Designing a minibinder against a MarR family regulator

The site on this MarR family transcriptional regulator, from Gammaproteobacteria, posed a mixed chemical problem. A binder had to cover aromatic and aliphatic side chains while accommodating a polar loop and a rim carrying both kinds of charge. All structures and binding effects described here were computed, not measured.

Target sequence: MNKYNELPQLPKVEKNKLIILLNQNAVRDTNLIRSFEKPRDFYLFSILLHNEIIRTKENRTIEISIKELQETYKIFRGESKYDLMDFLNQINNEIFSYFVLDKENEILTYNINLDYFDTNSNTFFVNVCLLKGLKINSQKIALFLMSMGPHAKYLHLSHIAKLLDIEDKSQKLKQKSANTAIETLSKHNFIKDTKYDRSKKVFYFKMEDLKLKETIKDLPDIFCLY

Starting minibinder, 93 residues: MRELKFNLNEYEGEPSAYDVVITILKFLYFARRLGPSGRLIVSEEDAKKQAERVLKVKDEIEPEIKESMKKNLLKAAEEFGLEAAKILFEALQ

Folding the sequences together gives this model.
């Protein structure tokens, strides 16, 4: 039970506006991305980060029940409560200074590590709704491209293999998985003018400005959340 | 409780209009989250330096984005007492 009228409730996430700030290391080191097995995983993670916005004064600790997650957000309503708690129980990263799942009461309690948000040189915005409809492999590459910003021009096949956690697989599988992911990102208007250099094993492309502009356009309204 | 020191002038090379917009939007993101509690620390000297960059690129910024940034900067200056926000607002006028 909240003591104050200004204490947080779960925020409504507008259909096209789930915006988070990530440290580039979360996607460049691949440790965070490697833990994700389903598109749902990044959405859940993003919602936890976004709920930090509703802190207004002294209390930065958030409590949320698994039932509230499932009732509030459509993407979780078909998920096993057990599967959600298993994923939450595996989260171990620098983004949280406190992260505890009470399995008996089905309540997650967490707090964000502000040191994780080193400014300008290490952070980037993600409009999570722009990732909608992407399979997990394409999401991982899209997140990395967003971390590089508008100047991204190429990706080496070996780096894609690292991002997708398939470094130990055959070259045929690596090539097929990368080709599929790059083609999907082109169809979803993240990149254009794709070419593959077989001798260098490099995908060349141009970033689509529209996705980046959509991210920027939505950010000025962040004071309208809640 | 921890304070966040926000550096308005961390750039790699010559900042573009995109870089300036993103920096201001990050500042506003933390102003909303940390401004009410007074935990956002921003140097006025850094804000004046960033304002010089804003003046160079402000005509390249899409009008809708510029107006939204001005609205939010003014709000941050008035509601949270963030002098850096006032300096940046004036540069965008």

The binder's first helix lay across target Leu21, Phe125, Ile216 and Phe223 and reached the polar loop around Asn120. Its third helix ran beside target Ile216 and Pro220. Each variant was made from the running best, initially this design, and compared with it.

1. With Leu8→Arg/Ile22→Val, the predicted interface was worse than the starting one. Binder loop position 8 made no steady contact with either side chain. On the first helix, Ile22 had packed against target Ile216, whereas the shorter valine only grazed Phe125. Hydrogen bonds to target Asn120 and Ser121 also disappeared. Lost packing was a plausible cause, but neither substitution was tested alone.

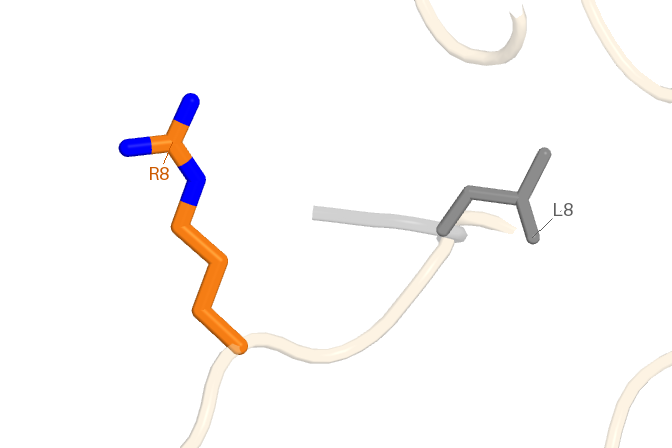
Leu8→Arg, with the old binder laid onto the new pose, the old side chain gray and the new orange; target residues, blue in other close-ups, are too distant to appear. Only one of the repeated predictions is pictured each time, with dashes for its possible hydrogen bonds; the discussion ignores those that don't recur across predictions.

2. Predicted binding stayed about level with Ile65→Tyr. On the third helix, tyrosine kept isoleucine's packing against target Ile216, hydrogen-bonded to that residue's backbone and reached Lys217. The added contacts brought no evident advantage, and the substitution was not kept.

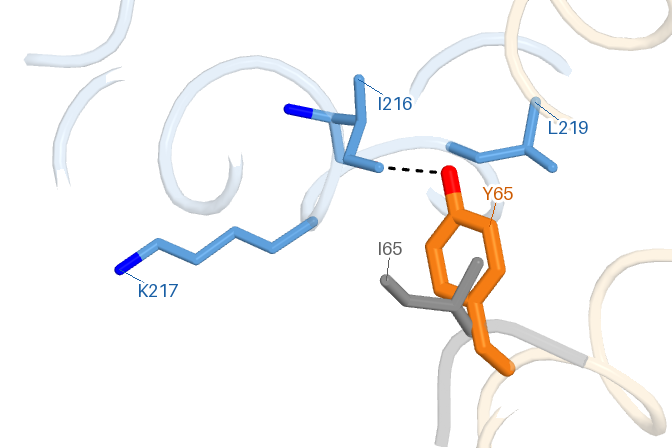
Ile65→Tyr with target Ile216, Lys217 and Leu219.

3. Swapping in Arg33→Glu/Ile65→Val left a weaker predicted binder. Arg33, on the first helix, had formed a salt bridge with target Glu52; glutamate merely rested against Ile53. Val65 still met target Ile216, but hydrogen bonds to Asn120 and Ser121 were lost. Placing an acid near an acid seemed the likelier culprit, although the valine could not be cleared.

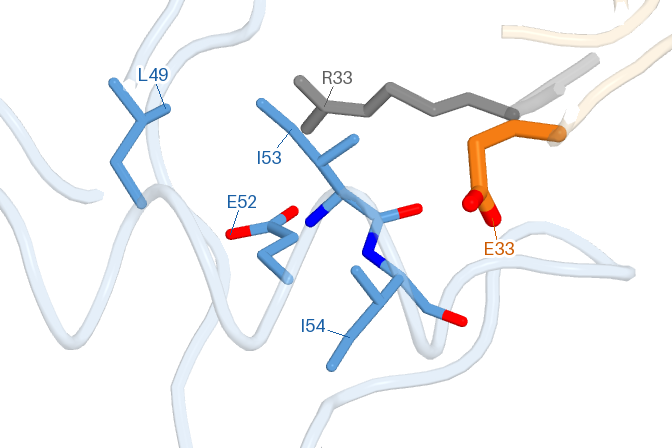
Arg33→Glu with target Leu49, Glu52, Ile53 and Ile54.

4. The computed effect of Lys26→Arg on binding was negative. From the first helix, lysine had lain against target Leu21, Thr123 and Phe125, hydrogen-bonding to the Asn120 and Thr123 backbones and the Thr123 side chain. Arginine retained only that last bond and the Phe125 contact. The charge was unchanged, so the broad guanidinium group probably fitted this loop less well than a compact amine.

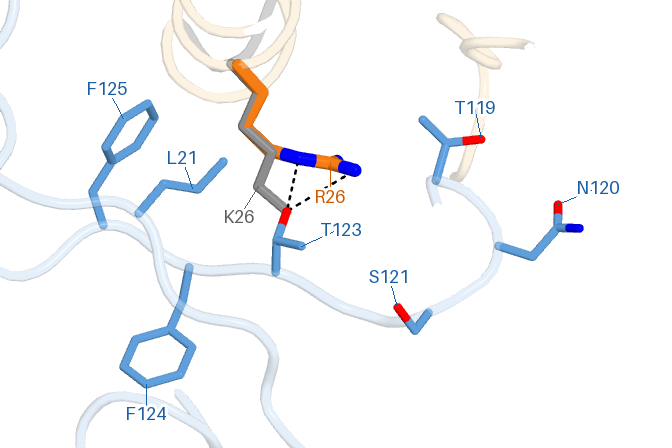
Lys26→Arg with target Leu21, Asn120, Thr123 and Phe125.

5. The binder was altered by Glu10→Asp, and its modelled grip remained much as it was. This loop glutamate had touched target Asn120 and hydrogen-bonded to Ser121, while the shorter aspartate scarcely reached either. Those contacts apparently contributed little, and the starting design remained the running best.

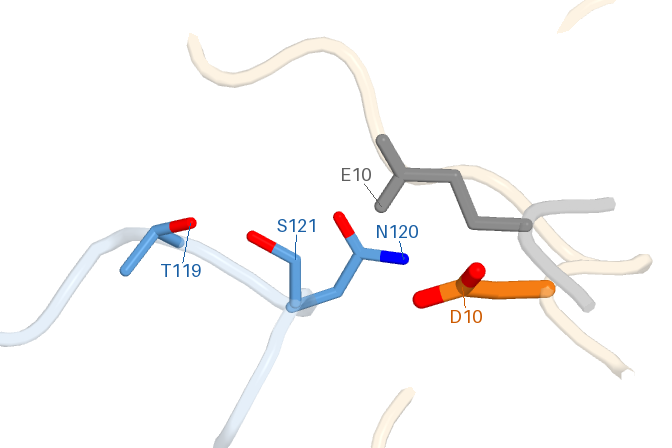
Glu10→Asp with target Thr119, Asn120 and Ser121.

6. For Ser68→Met, the predicted interface was about equal to that of the running best. Methionine gave up this third-helix serine's hydrogen bond to the backbone of target Pro220 but still packed against the proline. Either the bond mattered little or nonpolar contact compensated. Serine stayed.

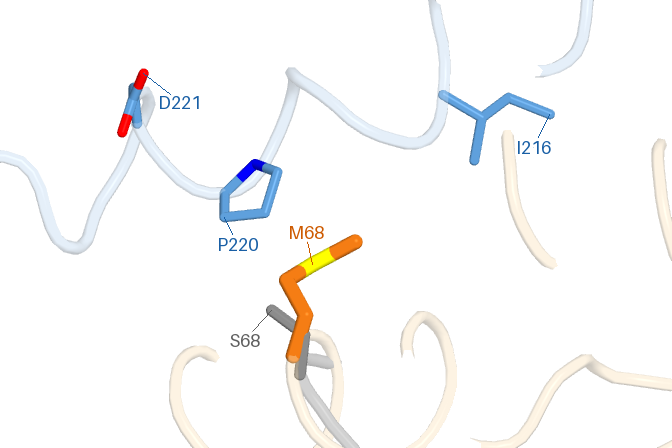
Ser68→Met with target Ile216, Pro220 and Asp221.

7. With Arg32→Lys/Asn72→Ser, computed binding hardly moved. First-helix position 32 exchanged packing against target Phe223 and Leu225 for Ile53 and Tyr226, adding a backbone hydrogen bond to Tyr226. On the third helix, serine lost asparagine's bond to the target Pro220 backbone and its Phe223 contact. Gains and losses may have cancelled, and neither substitution was retained.

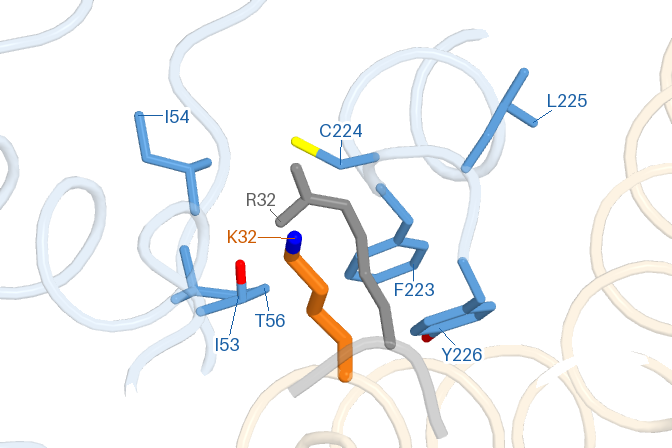
Arg32→Lys with target Ile53, Phe223, Leu225 and Tyr226.

8. Introducing Leu25→Tyr produced a stronger predicted binder. Leucine, on the first helix, had contacted target Phe125, Leu219 and Pro220. Tyrosine held all three and extended to Phe223, suggesting that the larger ring filled this hydrophobic patch better. Binder Arg33 and Arg39 also no longer sat near the like-charged target Arg60. This variant became the running best.

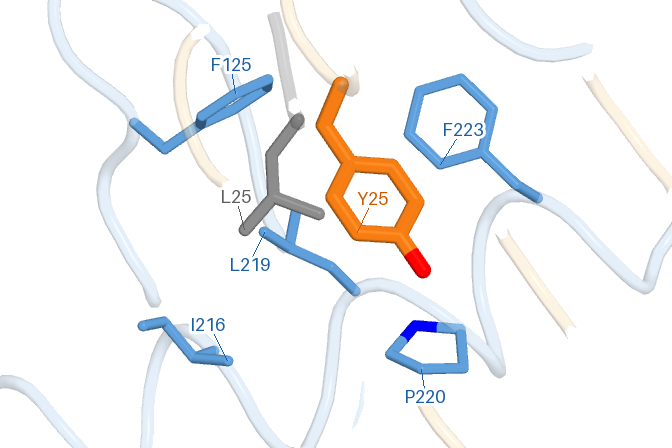
Leu25→Tyr with target Phe125, Leu219, Pro220 and Phe223.

9. Ile22→Met/Arg32→Ser had a negative effect on predicted binding. Methionine kept target Phe125 but traded Ile216 for Leu219. Serine still touched target Phe223 and added a backbone hydrogen bond to Arg60, while binder Arg33 again came close to that arginine. Renewed repulsion or lost Ile216 packing could have been responsible; the two substitutions were not separated.

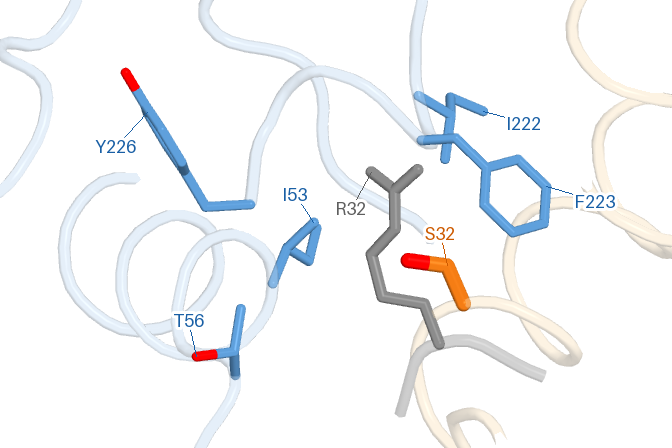
Arg32→Ser with target Ile53, Ile222, Phe223 and Tyr226.

10. After Ser37→Asn, the binder's expected grip was essentially unchanged. This loop serine had only brushed target Arg60, and asparagine found no lasting partner, as suited a peripheral position. It was not carried forward.

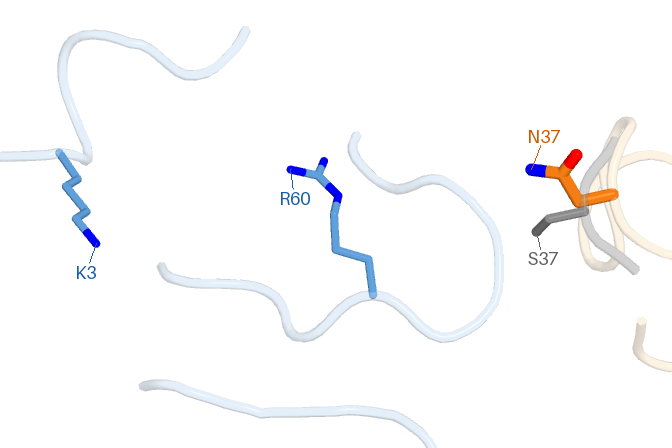
Ser37→Asn with target Lys3 and Arg60.

11. The interface computed for Arg2→Thr roughly matched that of the running best. On the first strand, threonine preserved packing against target Leu114 but surrendered arginine's salt bridges to Asp115 and Asp118. Surface ion pairs compete with water, which may explain why they were dispensable. Arginine remained in place.

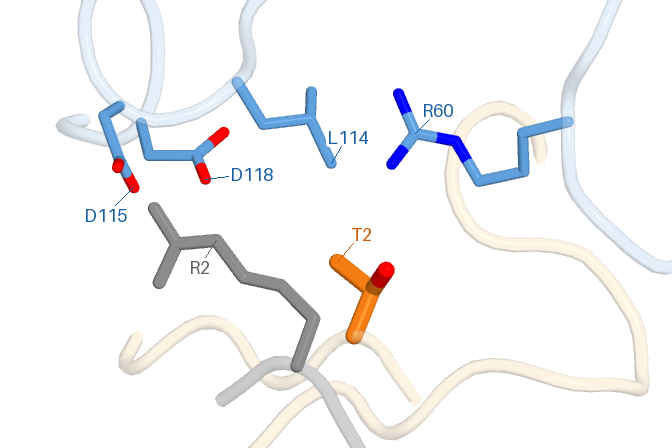
Arg2→Thr with target Leu114, Asp115 and Asp118.

12. Predicted binding went down with Arg2→Met/Ile65→Arg. Methionine lost both salt bridges and the packing against target Leu114. Arg65 kept contact with target Ile216 and hydrogen-bonded to its backbone. Since threonine had shed the same bridges harmlessly, suspicion fell on the missing Leu114 contact or the new positive charge near target Lys217, though neither was isolated.

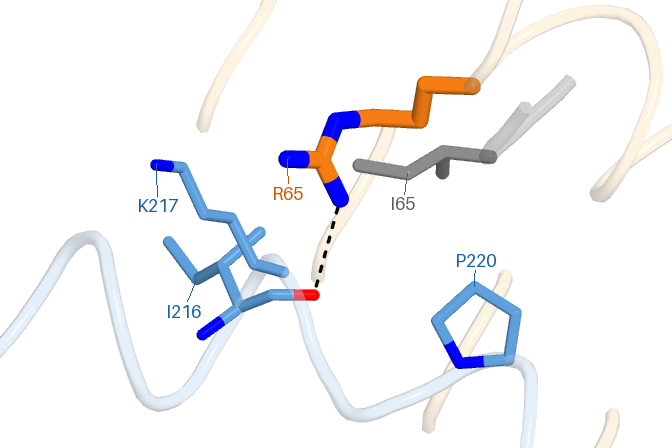
Ile65→Arg with target Ile216, Lys217 and Pro220.

13. Swapping in Phe6→Ser/Tyr18→Asn gave a binder expected to be weaker. Loop residue Phe6 had packed against target Asn120, whereas serine only skimmed target Arg28. On the first helix, Asn18 kept tyrosine's contact with target Ile216 and added Leu212. The pose also shifted, and the salt bridge from binder Arg2 to target Asp115 broke, so blame was hard to assign.

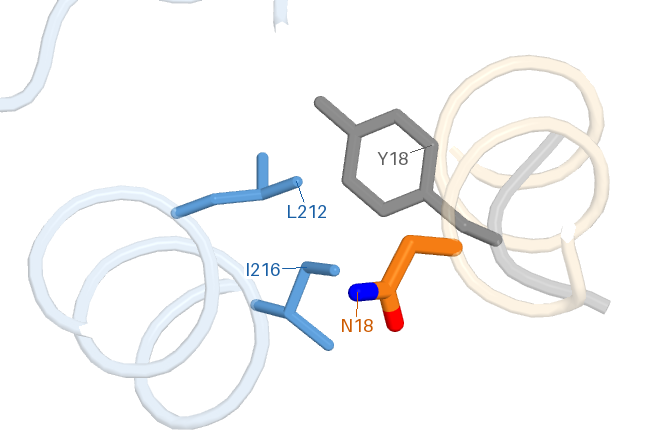
Tyr18→Asn with target Leu212 and Ile216.

14. The modelled effect of Lys26→Gly/Ser68→Leu on binding was strongly negative. Glycine removed lysine's hydrogen bonds to target Asn120 and Thr123 and nearly all its packing, while Leu68 moved from target Pro220 to Asp221. Position 68 had tolerated methionine and position 26 had not tolerated even arginine, which pointed to the glycine, also a poor helix former. A contribution from leucine remained possible.

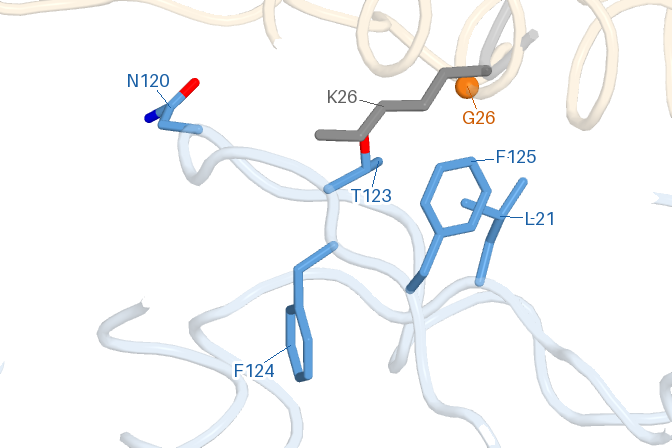
Lys26→Gly with target Leu21, Asn120, Thr123 and Phe125.

15. The binder was altered by Tyr18→Asp, and its predicted grip tightened. Aspartate maintained the packing against target Ile216 and formed a salt bridge with Lys213, which tyrosine could not do. Charge pairing at this basic edge of the site probably explained the gain. Asp18 joined Tyr25 in the running best.

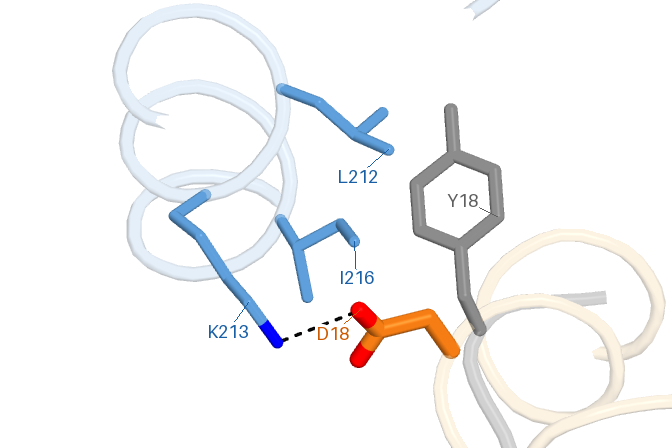
Tyr18→Asp with target Leu212, Lys213 and Ile216.

16. With Leu28→Ile/Gln50→Met, the predicted interface was better than that of the running best. First-helix position 28 met target Phe223 both before and after, and second-helix position 50 had no steady target contact in either form. Binder Tyr25 shifted from target Phe223 to Ile222, and binder Glu10 and Lys26 gained contacts with the polar loop. These small rearrangements did not clearly explain the result. Both substitutions were carried forward.

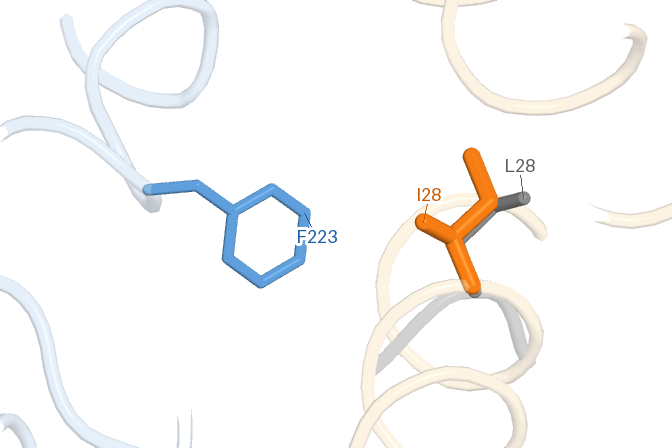
Leu28→Ile with target Phe223.

17. With the reversion Tyr25→Leu, computed binding fell sharply. Leucine retained target Phe125 and Leu219 but touched Ile216 instead of Ile222. Binder Tyr29 also lost target Ile222, and binder Lys26 lost its hold on Asn120. The ring therefore seemed to support its neighbours' contacts as well as its own, and tyrosine stayed.

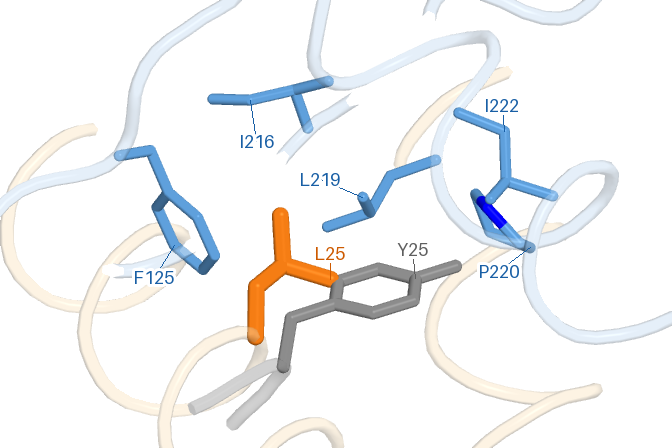
Tyr25→Leu with target Phe125, Ile216, Leu219 and Ile222.

The overall best was variant 16, carrying Tyr18→Asp/Leu25→Tyr/Leu28→Ile/Gln50→Met. Its predicted binding was far better than that of the starting design, and its interface was modelled with confidence.

Final sequence: MRELKFNLNEYEGEPSADDVVITIYKFIYFARRLGPSGRLIVSEEDAKKMAERVLKVKDEIEPEIKESMKKNLLKAAEEFGLEAAKILFEALQ

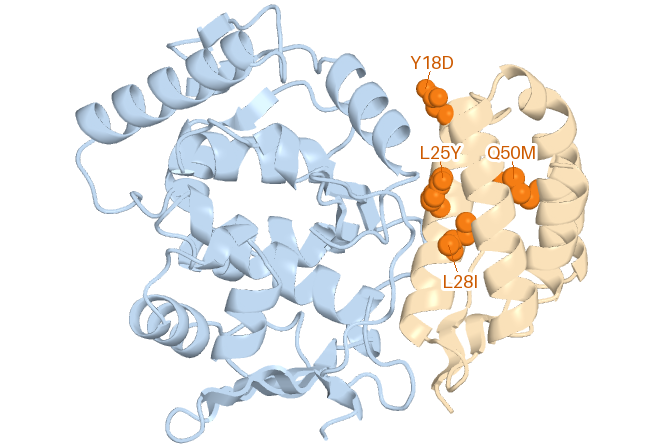
The final complex, with the target pale blue, the binder pale orange and side chains that differ from the start as orange spheres.

The predictions favored an interface carried by the binder's first helix. The clearest preferences were for tyrosine at 25 against target Phe125, Leu219 and Ile222, lysine at 26 to meet the backbone of target Asn120 and Thr123, and aspartate at 18 beside target Lys213. Binder Tyr29 and Phe30 covered target Leu21 and its surroundings but were never varied. Support for Ile22, Ile28, Met50 and a positive residue at 33, opposite target Glu52, came only from paired substitutions.

Binder positions 2, 10, 37, 65 and 68 each accepted a substitution with little predicted effect, so an extra peripheral hydrogen bond or salt bridge was no guarantee of improvement. The predictions argued against replacing Lys26, even with arginine, or returning Tyr25 to leucine. More tentatively, they disfavored an acid facing target Glu52, a base near target Lys217 and the loss of binder Ile22's packing against target Ile216.